Reshaping an antibody interface against CheW

The starting design is an antibody Fv that sits across a loop and nearby strands of CheW, a bacterial chemotaxis protein. All structures and outcomes here come from prediction, and real binding may differ.

Target: MSTASLPLPEFVDDEQRQYLTFRVGRDLFGVATRYVREILEFHAITQVPMMPPLVRGVINLRGAVVPIIDLAERFGLGSTELGPRTCIVIVELQDADEAQLMGALVDAVTAVAEIEPRALRQAPAFGSRVPPEYIEDLARVDERFLTLLRMEQVLNVDQIAALAGQRNTPRLSLV

Starting design: VH: QVQLLESGAELARPGASVKLSCKASGYTFTGYWMQWVRQRPGQGLEWIGAIDPGNGDTRYSQKFKGKATLTADTSSSTASMQLSSLASEDSAVYYCARLSLDDSYWGQGTSVTVSS VL: DIQMTQSPSSLSASLGGKVTITCKANQDINEYLAWYQHKPGKGPRLLIYYASDLASGISSRFSGSGSGRDYSFSISNLEPEDAATYYCLQSLTWPLTFGGGTKLEIK

Co-folded model of the target and the binder:
């Protein structure tokens, strides 16, 4: 199985305030661009039998098996409905000094935003639809609120593997 | 359209308990905290507490810890508040509300009257 | 807990006039302040959120401003329907806290 790679937006190397923004349901989310390796147009993915709904499957990315996590399912917002703008955001995470690739299935990638530190806000008590452990900060961009994610928490490899084990399914492994 | 339908008026004796319910429709119930607010006669609004129906997490005003217990039933999209050890000062109108940053939806209120 | 001090507690004004209500927090609340209108027999109605943003469907006669700990709310060109009790609410942290309310009467 293969998927088409979309070009990454141009990053400004000397600014560490850049975020890739994307939509899950009706809400906007962001991830620091330093984590983003690649954005893939959604095509077919290899389903893994008996996995929880949040694990939509795996892809072969240049020889590596990369698990694809449905962020809507991760946030308790239902399942992502596949559409023409559905994307997979490939991120690189650290696990015991090794880089690991994970895919996040999202409804659409929207932009790269540069966010000044003074625009960052602690999330309001009730205004978040994701667990606080997933939230780095909130920001206001173009009169919309953007939830900035802690991707290591959202795509926690050990936690996702434990959920797969609970369902007596084939072991999820990263290559 | 979002709608919050509260249970009917309650008449209770001191020391009793009542359970108020709030049935939500028109949105994803587990996606938002459900808040509870009361207004005693001639008084301002008081925040009681909130529940996240997605994971069962609860928050309470200190004044209402031990008085109010919040639960949510995702299969019926119903949030509930149990008020225990009722006293005359618990006589009030009780609202459920879905509050978010840029909108709010409120029930019409449930009157609770505590009298001997 | 964050305390909200709202003033005045009551207010009387003439049709077509302007009124201003204030809320002061005992710590910074990062503009997570809303203004609500409450009339007897109905649930409260959101007017202003994030200190200054007008809620959907709300007249621009209502306005809000402020930052940090100090917030103001104004109604211009007063109409008979503006008679109500108004509350600020902070939402930065749990527990959420209302101001004491301001009862507005229109002469």
């Amino acid at each position: 199985m293969s998927t088409a790679s979309l070009p990454l937006p141009e990053f400004v190397d000397d600014e560490q305030r850049q975020y890739l923004t994307f939509r899950v349901g009706r809400d906007l989310f962001g991830v620091a661009t330093r984590y983003v390796r690649e954005i893939l147009e959604f095509h077919a993915i290899t389903q893994v039998p008996m996995m929880p709904p949040l694990v939509r499957g795996v892809i072969n990315l240049r020889g590596a098996v990369v698990p694809i996590i449905d962020l809507a399912e991760r946030f308790g917002l239902g399942s992502t409905e596949l559409g023409p703008r559905t994307c997979i955001v490939i991120v690189e995470l650290q696990d015991a000094d090794e880089a690991q690739l994970m895919g996040a299935l999202v409804d659409a990638v929207t932009a790269v935003a540069e966010i000044e530190p003074r625009a960052l806000r602690q999330a309001p008590a009730f205004g978040s639809r994701v667990p606080p452990e997933y939230i780095e900060d909130l920001a206001r961009v173009d009169e919309r609120f953007l939830t900035l994610l802690r991707m290591e928490q959202v795509l926690n490899v050990d936690q996702i593997a434990a959920l797969a084990g609970q369902r007596n399914t084939p072991r999820l492994s990263l290559v | 359209q979002v709608q919050l339908l509260e249970s009917g008026a309650e008449l209770a004796r001191p020391g009793a308990s009542v359970k108020l319910s709030c049935k939500a429709s028109g949105y994803t119930f587990t996606g938002y905290w459900m808040q509870w607010v009361r207004q005693r006669p001639g008084q301002g609004l008081e925040w009681i507490g909130a529940i996240d129906p997605g994971n069962g997490d609860t928050r309470y005003s200190q004044k209402f810890k031990g008085k109010a217990t919040l639960t949510a039933d995702t299969s019926s999209s119903t949030a509930s508040m149990q008020l225990s050890s009722l006293a005359s000062e618990d006589s009030a109108v009780y609202y459920c509300a879905r509050l978010s940053l840029d909108d709010s939806y409120w029930g019409q209120g449930t009157s609770v009257t505590v009298s001997s | 807990d964050i305390q909200m001090t709202q003033s005045p507690s009551s207010l009387s004004a003439s049709l077509g006039g302007k009124v201003t209500i204030t809320c002061k927090a005992n710590q910074d609340i990062n503009e997570y302040l809303a203004w609500y209108q409450h009339k007897p027999g109905k649930g409260p109605r959101l007017l202003i959120y994030y200190a200054s943003d007008l809620a959907s469907g709300i007249s621009s006669r209502f306005s809000g401003s402020g930052s940090g700990r100090d917030y103001s709310f104004s109604i211009s060109n007063l109409e008979p329907e503006d008679a109500a009790t108004y509350y600020c609410l902070q939402s930065l942290t749990w527990p959420l806290t209302f101001g004491g309310g301001t009862k507005l009467e229109i002469k």

Numbering runs sequentially along each chain. HC and LC mark the antibody's heavy and light chains, and unmarked residues belong to the target. Each variant is made from the template, the best design so far, and compared with it.

The target loop runs from R121 to P131. Its F126 is surrounded by HC W33, HC L99, LC S91, LC W94 and LC L96, while LC Y32 holds the Q122 end and HC Y32 meets R129. On the strands, HC L101 and LC Y50 cover F145, and LC D53 forms a salt bridge with R140.

The first variant combines HC S100->T, HC L101->G and LC Y50->W. In CDR-H3, the serine grazes F126 and the leucine rests on F145; the CDR-L2 tyrosine hydrogen-bonds to R121 and lies against R140 and F145. With these swaps, binding is expected to decrease sharply. The model cannot place the variant reliably, so its contacts are unknown. Removing the leucine side chain while enlarging its neighbour on F145 may spoil that patch.

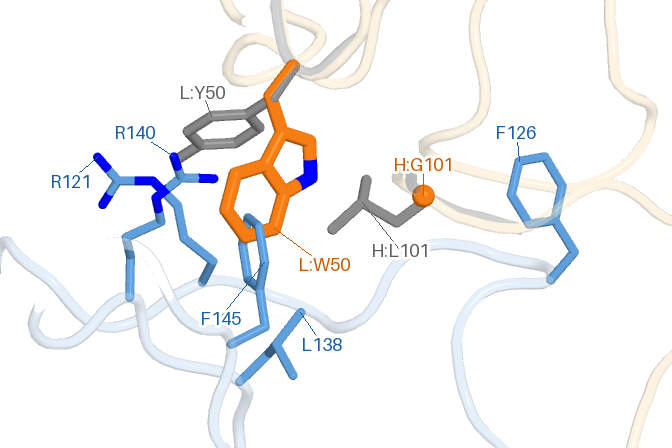
LC Y50->W and HC L101->G, laid onto the earlier pose near R121, R140 and F145, with old side chains gray, new ones orange and target residues blue. These views use one predicted model apiece and draw its polar contacts as dashes; the discussion ignores those that don't recur across predictions.

Next come LC E31->S, LC Y32->W and LC D53->H. The CDR-L1 glutamate brushes R121, the tyrosine lies along R121, Q122 and P124 and bonds to the Q122 backbone, and the aspartate pairs with R140. The computed result is weaker binding. No dependable pose emerges, but losing acids beside arginines could hurt, as could tryptophan's bulk.

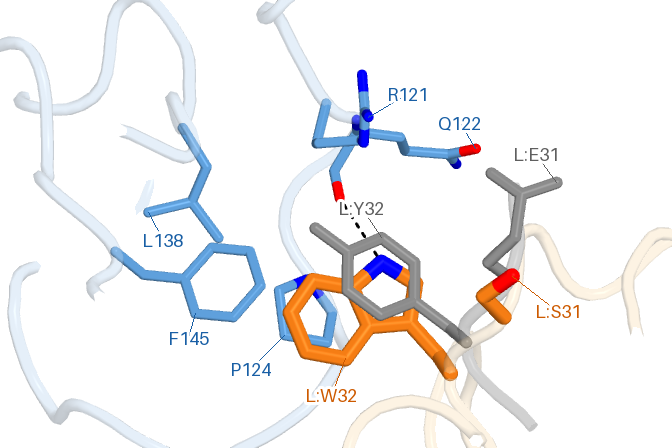
LC Y32->W and LC E31->S beside R121, Q122 and P124.

Another variant carries HC Y32->F, LC E31->T and LC S91->T. The CDR-H1 tyrosine lies against R129 and hydrogen-bonds to it, the glutamate skims R121, and the CDR-L3 serine touches F126 and bonds backbone to backbone with A125. The predicted interaction loses much of the template's strength. Its geometry is uncertain, though phenylalanine lacks the hydroxyl for hydrogen bonding and threonine's extra methyl may crowd F126.

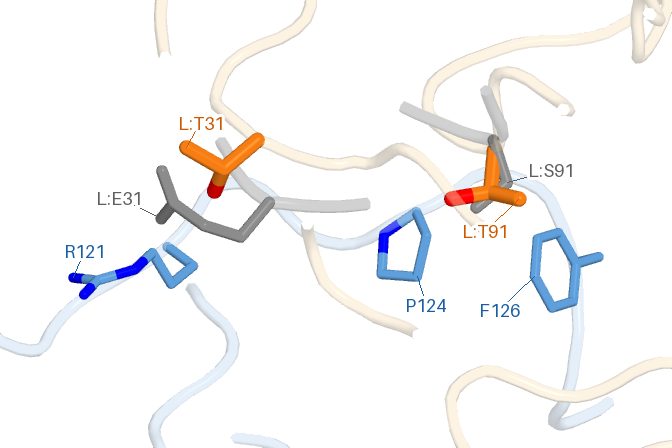
LC S91->T and LC E31->T with R121, P124 and F126.

HC L99->D, LC Y50->L and LC D53->E alter the CDR-H3 leucine on F126, the tyrosine spanning R121, R140 and F145, and the acid paired with R140. In silico, affinity declines steeply. The placement is unresolved. Burying a charge against F126 is plausibly costly, and leucine cannot supply the tyrosine's hydrogen bond.

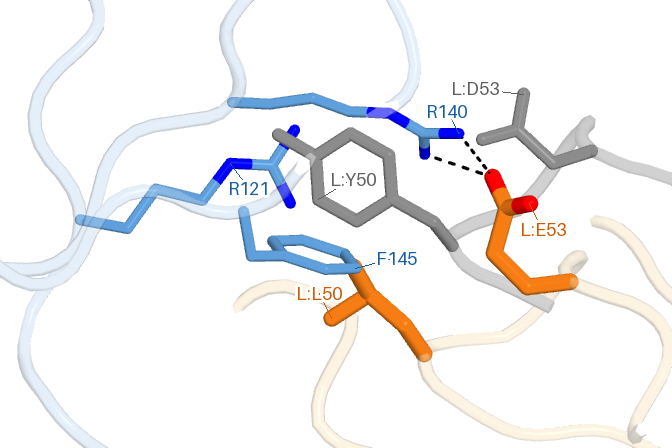
LC Y50->L and LC D53->E near R121, R140 and F145.

HC Y32->D and HC L99->W replace the ring beside R129 and the leucine against F126. In short, predicted binding is far worse. Again there is no trustworthy pose. Aspartate might attract R129 but gives up the ring's broad surface, and tryptophan may be too large for the space around F126.

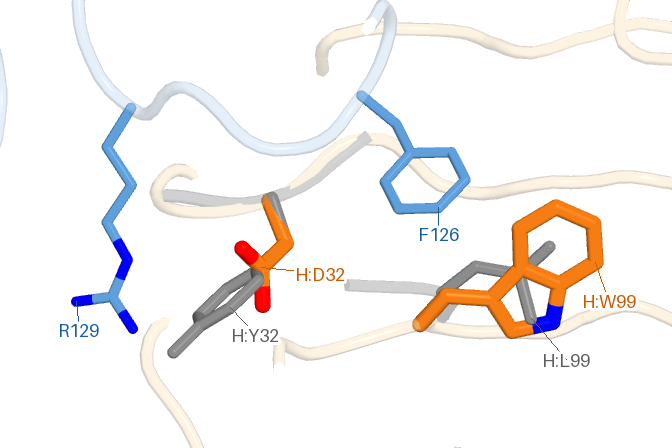
HC Y32->D and HC L99->W, laid onto the earlier pose by F126 and R129.

HC G31->N is paired with HC L99->F. The CDR-H1 glycine only skims L77 and R129, and the leucine contacts F126. With this pair, binding is expected to increase. HC N31 hydrogen-bonds to the backbone of F75, and HC F99 lies against F126, although LC L96 loses its contact there. A new polar anchor and a moderately sized aromatic ring could each help. Both swaps enter the template.

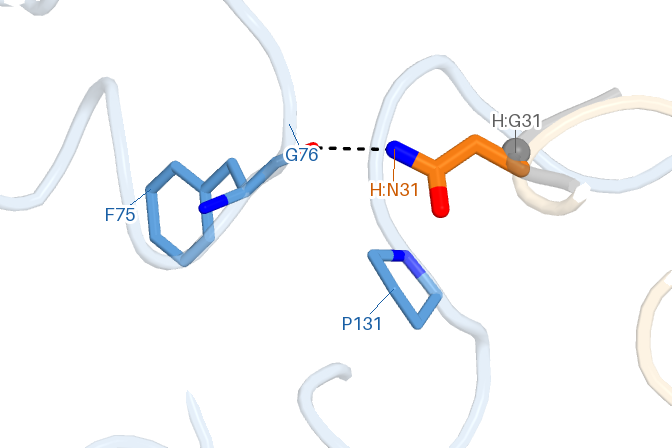
HC G31->N near F75, G76 and P131, with the old binder laid onto the new pose.

HC N31->S, HC R98->K and HC D102->Q change the asparagine bonded to F75 and two CDR-H3 charges: an arginine close to the like-charged R129 and an aspartate salt-bridged to it. The calculation gives much weaker binding. The serine only brushes L77 and R129, the lysine makes no lasting contact, and the glutamine grazes E143. Losing the hydrogen bond and salt bridge probably outweighs any relief from repulsion.

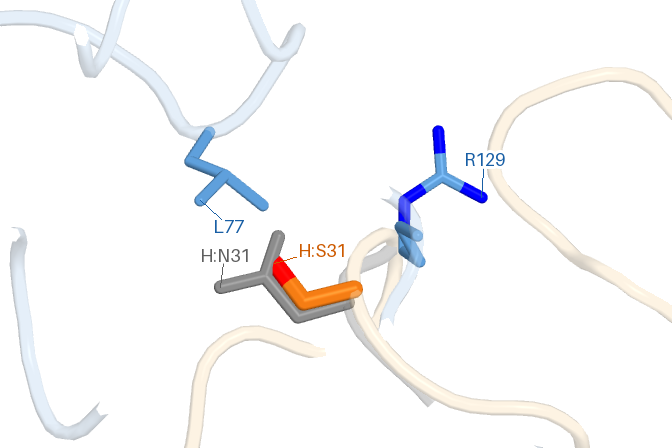
HC N31->S by L77 and R129, with the old binder laid onto the new pose.

The next swaps are HC L101->F, LC Y50->P and LC S91->P. The leucine touches P124 and F145, the tyrosine spans R121, R140 and F145, and the serine bonds to the A125 backbone. The modelled interaction is far weaker than the template's, with no reliable placement. Proline restricts the backbone and has no amide hydrogen to donate, so it may distort both light-chain loops.

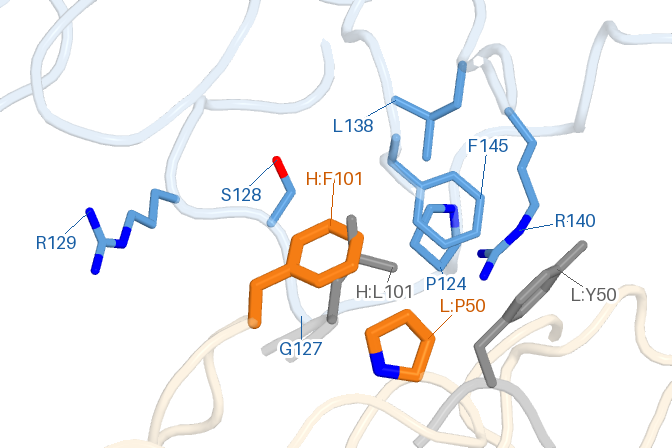
HC L101->F and LC Y50->P among P124, L138, R140 and F145.

HC N31->S returns with LC W94->L, changing the F75 anchor and the CDR-L3 tryptophan that covers A125 and F126. Computed affinity declines. The leucine keeps both partners, and HC Q35, HC A50 and LC L96 close in on F126. However, the F75 bond disappears, along with a salt bridge from HC D103 to R129. Serine again seems too short to reach F75, although the smaller side chain at LC 94 may share the blame.

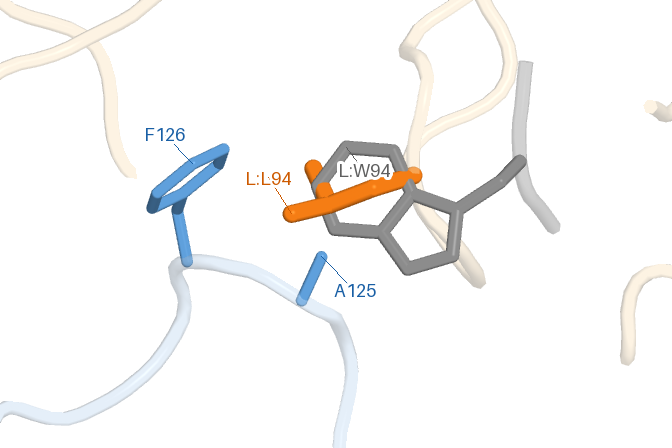
LC W94->L against A125 and F126.

HC Q35->V and LC Y32->R replace a CDR-H1 glutamine at the edge of F126 and the tyrosine that follows Q122 to P124 and bonds to the Q122 backbone. Worse binding is the likely outcome. The valine has no stable partner, while the arginine bonds to Q122 and the A123 backbone, and the pose shifts. HC D52 gains a salt bridge to R129, but HC D103 loses its own and HC N31 releases F75. The new bonds apparently do not repay those losses.

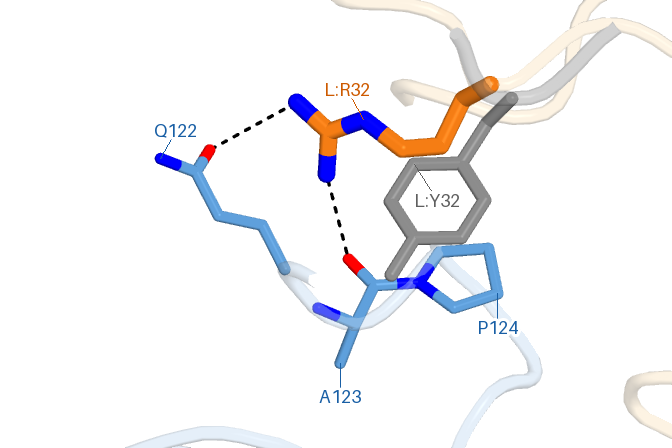
LC Y32->R along Q122, A123 and P124, with the old binder laid onto the new pose.

Next are HC W33->P, LC Y32->N and LC T93->S. The CDR-H1 tryptophan contacts F126, the tyrosine holds the Q122 backbone, and the CDR-L3 threonine brushes A125. Binding is expected to increase over the template. Proline still meets F126, asparagine keeps the backbone bond, and serine still brushes A125. HC Y32 gains a bond to the R129 backbone and framework residue LC Y49 reaches F145, but LC Y50 lets go of R121 and R140, and LC L92 loses its backbone bond to A125. Smaller side chains may let the loop settle differently, though these mixed changes do not clearly explain the gain. All three swaps are kept.

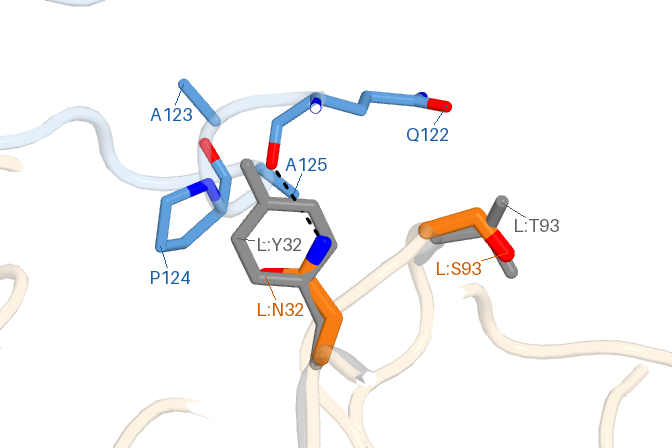
LC Y32->N and LC T93->S along Q122 to A125, with the old binder laid onto the new pose.

HC S100->V, HC D103->S and LC L96->I change a serine skimming F126 to S128, the CDR-H3 aspartate paired with R129, and a CDR-L3 leucine that again touches F126. Much weaker binding is computed, and the pose is unsettled. Removing an acid from R129 is a plausible cause, as is isoleucine's branching beside F126.

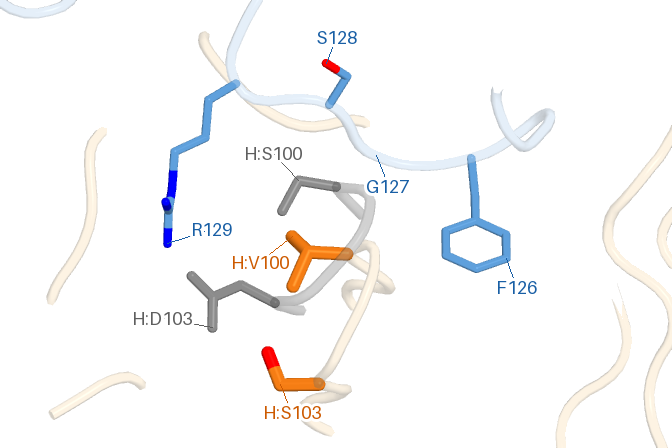
HC S100->V and HC D103->S beside F126 to R129.

HC S100->V is tried again, with HC G54->R and LC L92->S. The serine lightly touches the loop, the CDR-H2 glycine has no regular partner, and the CDR-L3 leucine rests on Q122. The predicted interaction gains strength. HC R54 forms a salt bridge with E133 on a helix, HC V100 lies against R129, and LC S92 hydrogen-bonds to Q122, as does LC N30. Better matching of charge and polarity probably contributes, and the result suggests valine alone does not account for the previous variant's loss. This becomes the template.

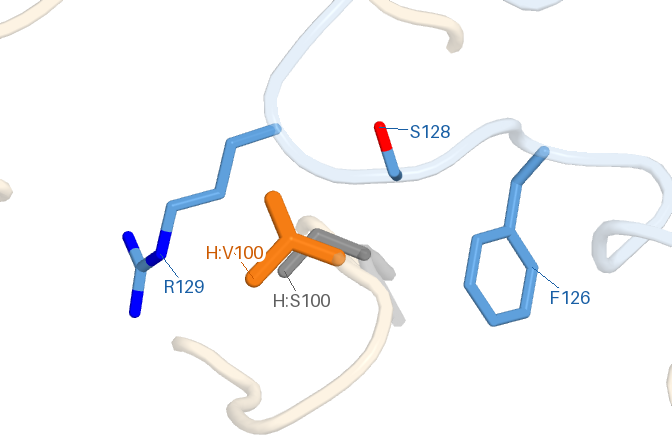
HC S100->V with F126, S128 and R129.

HC Y27->W, HC T28->S and HC L101->Y replace a CDR-H1 tyrosine without steady target contact, a threonine grazing G76, and the leucine now nestled among P124, S128, L138 and F145. In silico, affinity falls far below the template's, and no clear pose remains. Tyrosine may overfill the leucine's hollow, though the other swaps could also matter.

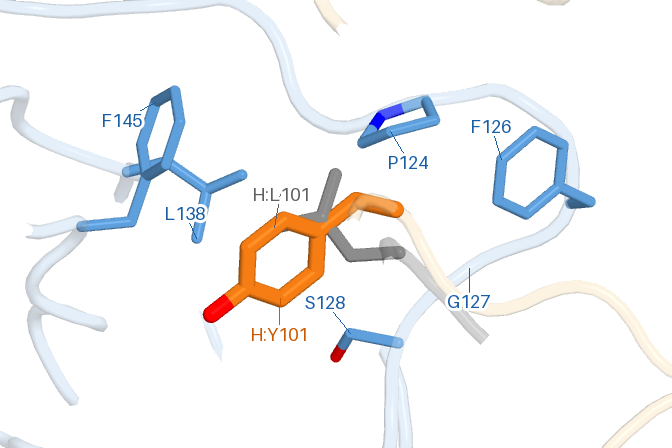
HC L101->Y among P124, S128, L138 and F145.

The best design overall carries HC G31->N, HC W33->P, HC G54->R, HC L99->F, HC S100->V, LC Y32->N, LC L92->S and LC T93->S. It has a confidently modelled interface and is predicted to bind far better than the start.

Final design: VH: QVQLLESGAELARPGASVKLSCKASGYTFTNYPMQWVRQRPGQGLEWIGAIDPRNGDTRYSQKFKGKATLTADTSSSTASMQLSSLASEDSAVYYCARFVLDDSYWGQGTSVTVSS VL: DIQMTQSPSSLSASLGGKVTITCKANQDINENLAWYQHKPGKGPRLLIYYASDLASGISSRFSGSGSGRDYSFSISNLEPEDAATYYCLQSSSWPLTFGGGTKLEIK

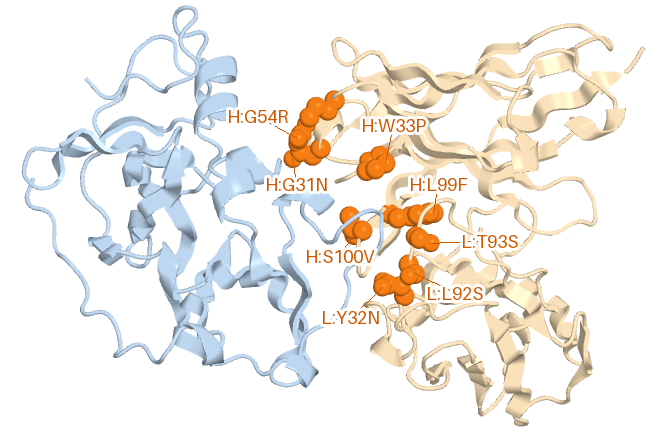
The final complex, with the target pale blue, the binder pale orange and side chains that differ from the start as orange spheres.

The predictions favor hydrophobic cover for F126 from HC F99, LC W94 and LC L96, with LC S91 holding the A125 backbone. Around F145 they favor HC L101 and the tyrosines LC Y49 and LC Y50. Q122 suits small polar partners at LC 30, 32 and 92, and the F75 backbone suits asparagine at HC 31. Charged target residues prefer opposite charges: HC D102 for R129, LC D53 for R140 and HC R54 for E133. R129 also takes nonpolar contact from HC Y32 and HC V100.

Because the swaps come in groups, the cautions are tentative. The predictions argue against removing acids near R129, putting aspartate or tryptophan at HC 99, shortening HC N31, or placing tryptophan or arginine at LC 32. Every variant that replaces HC Y32, HC L101, LC Y50, LC D53 or LC S91 is predicted to bind less well.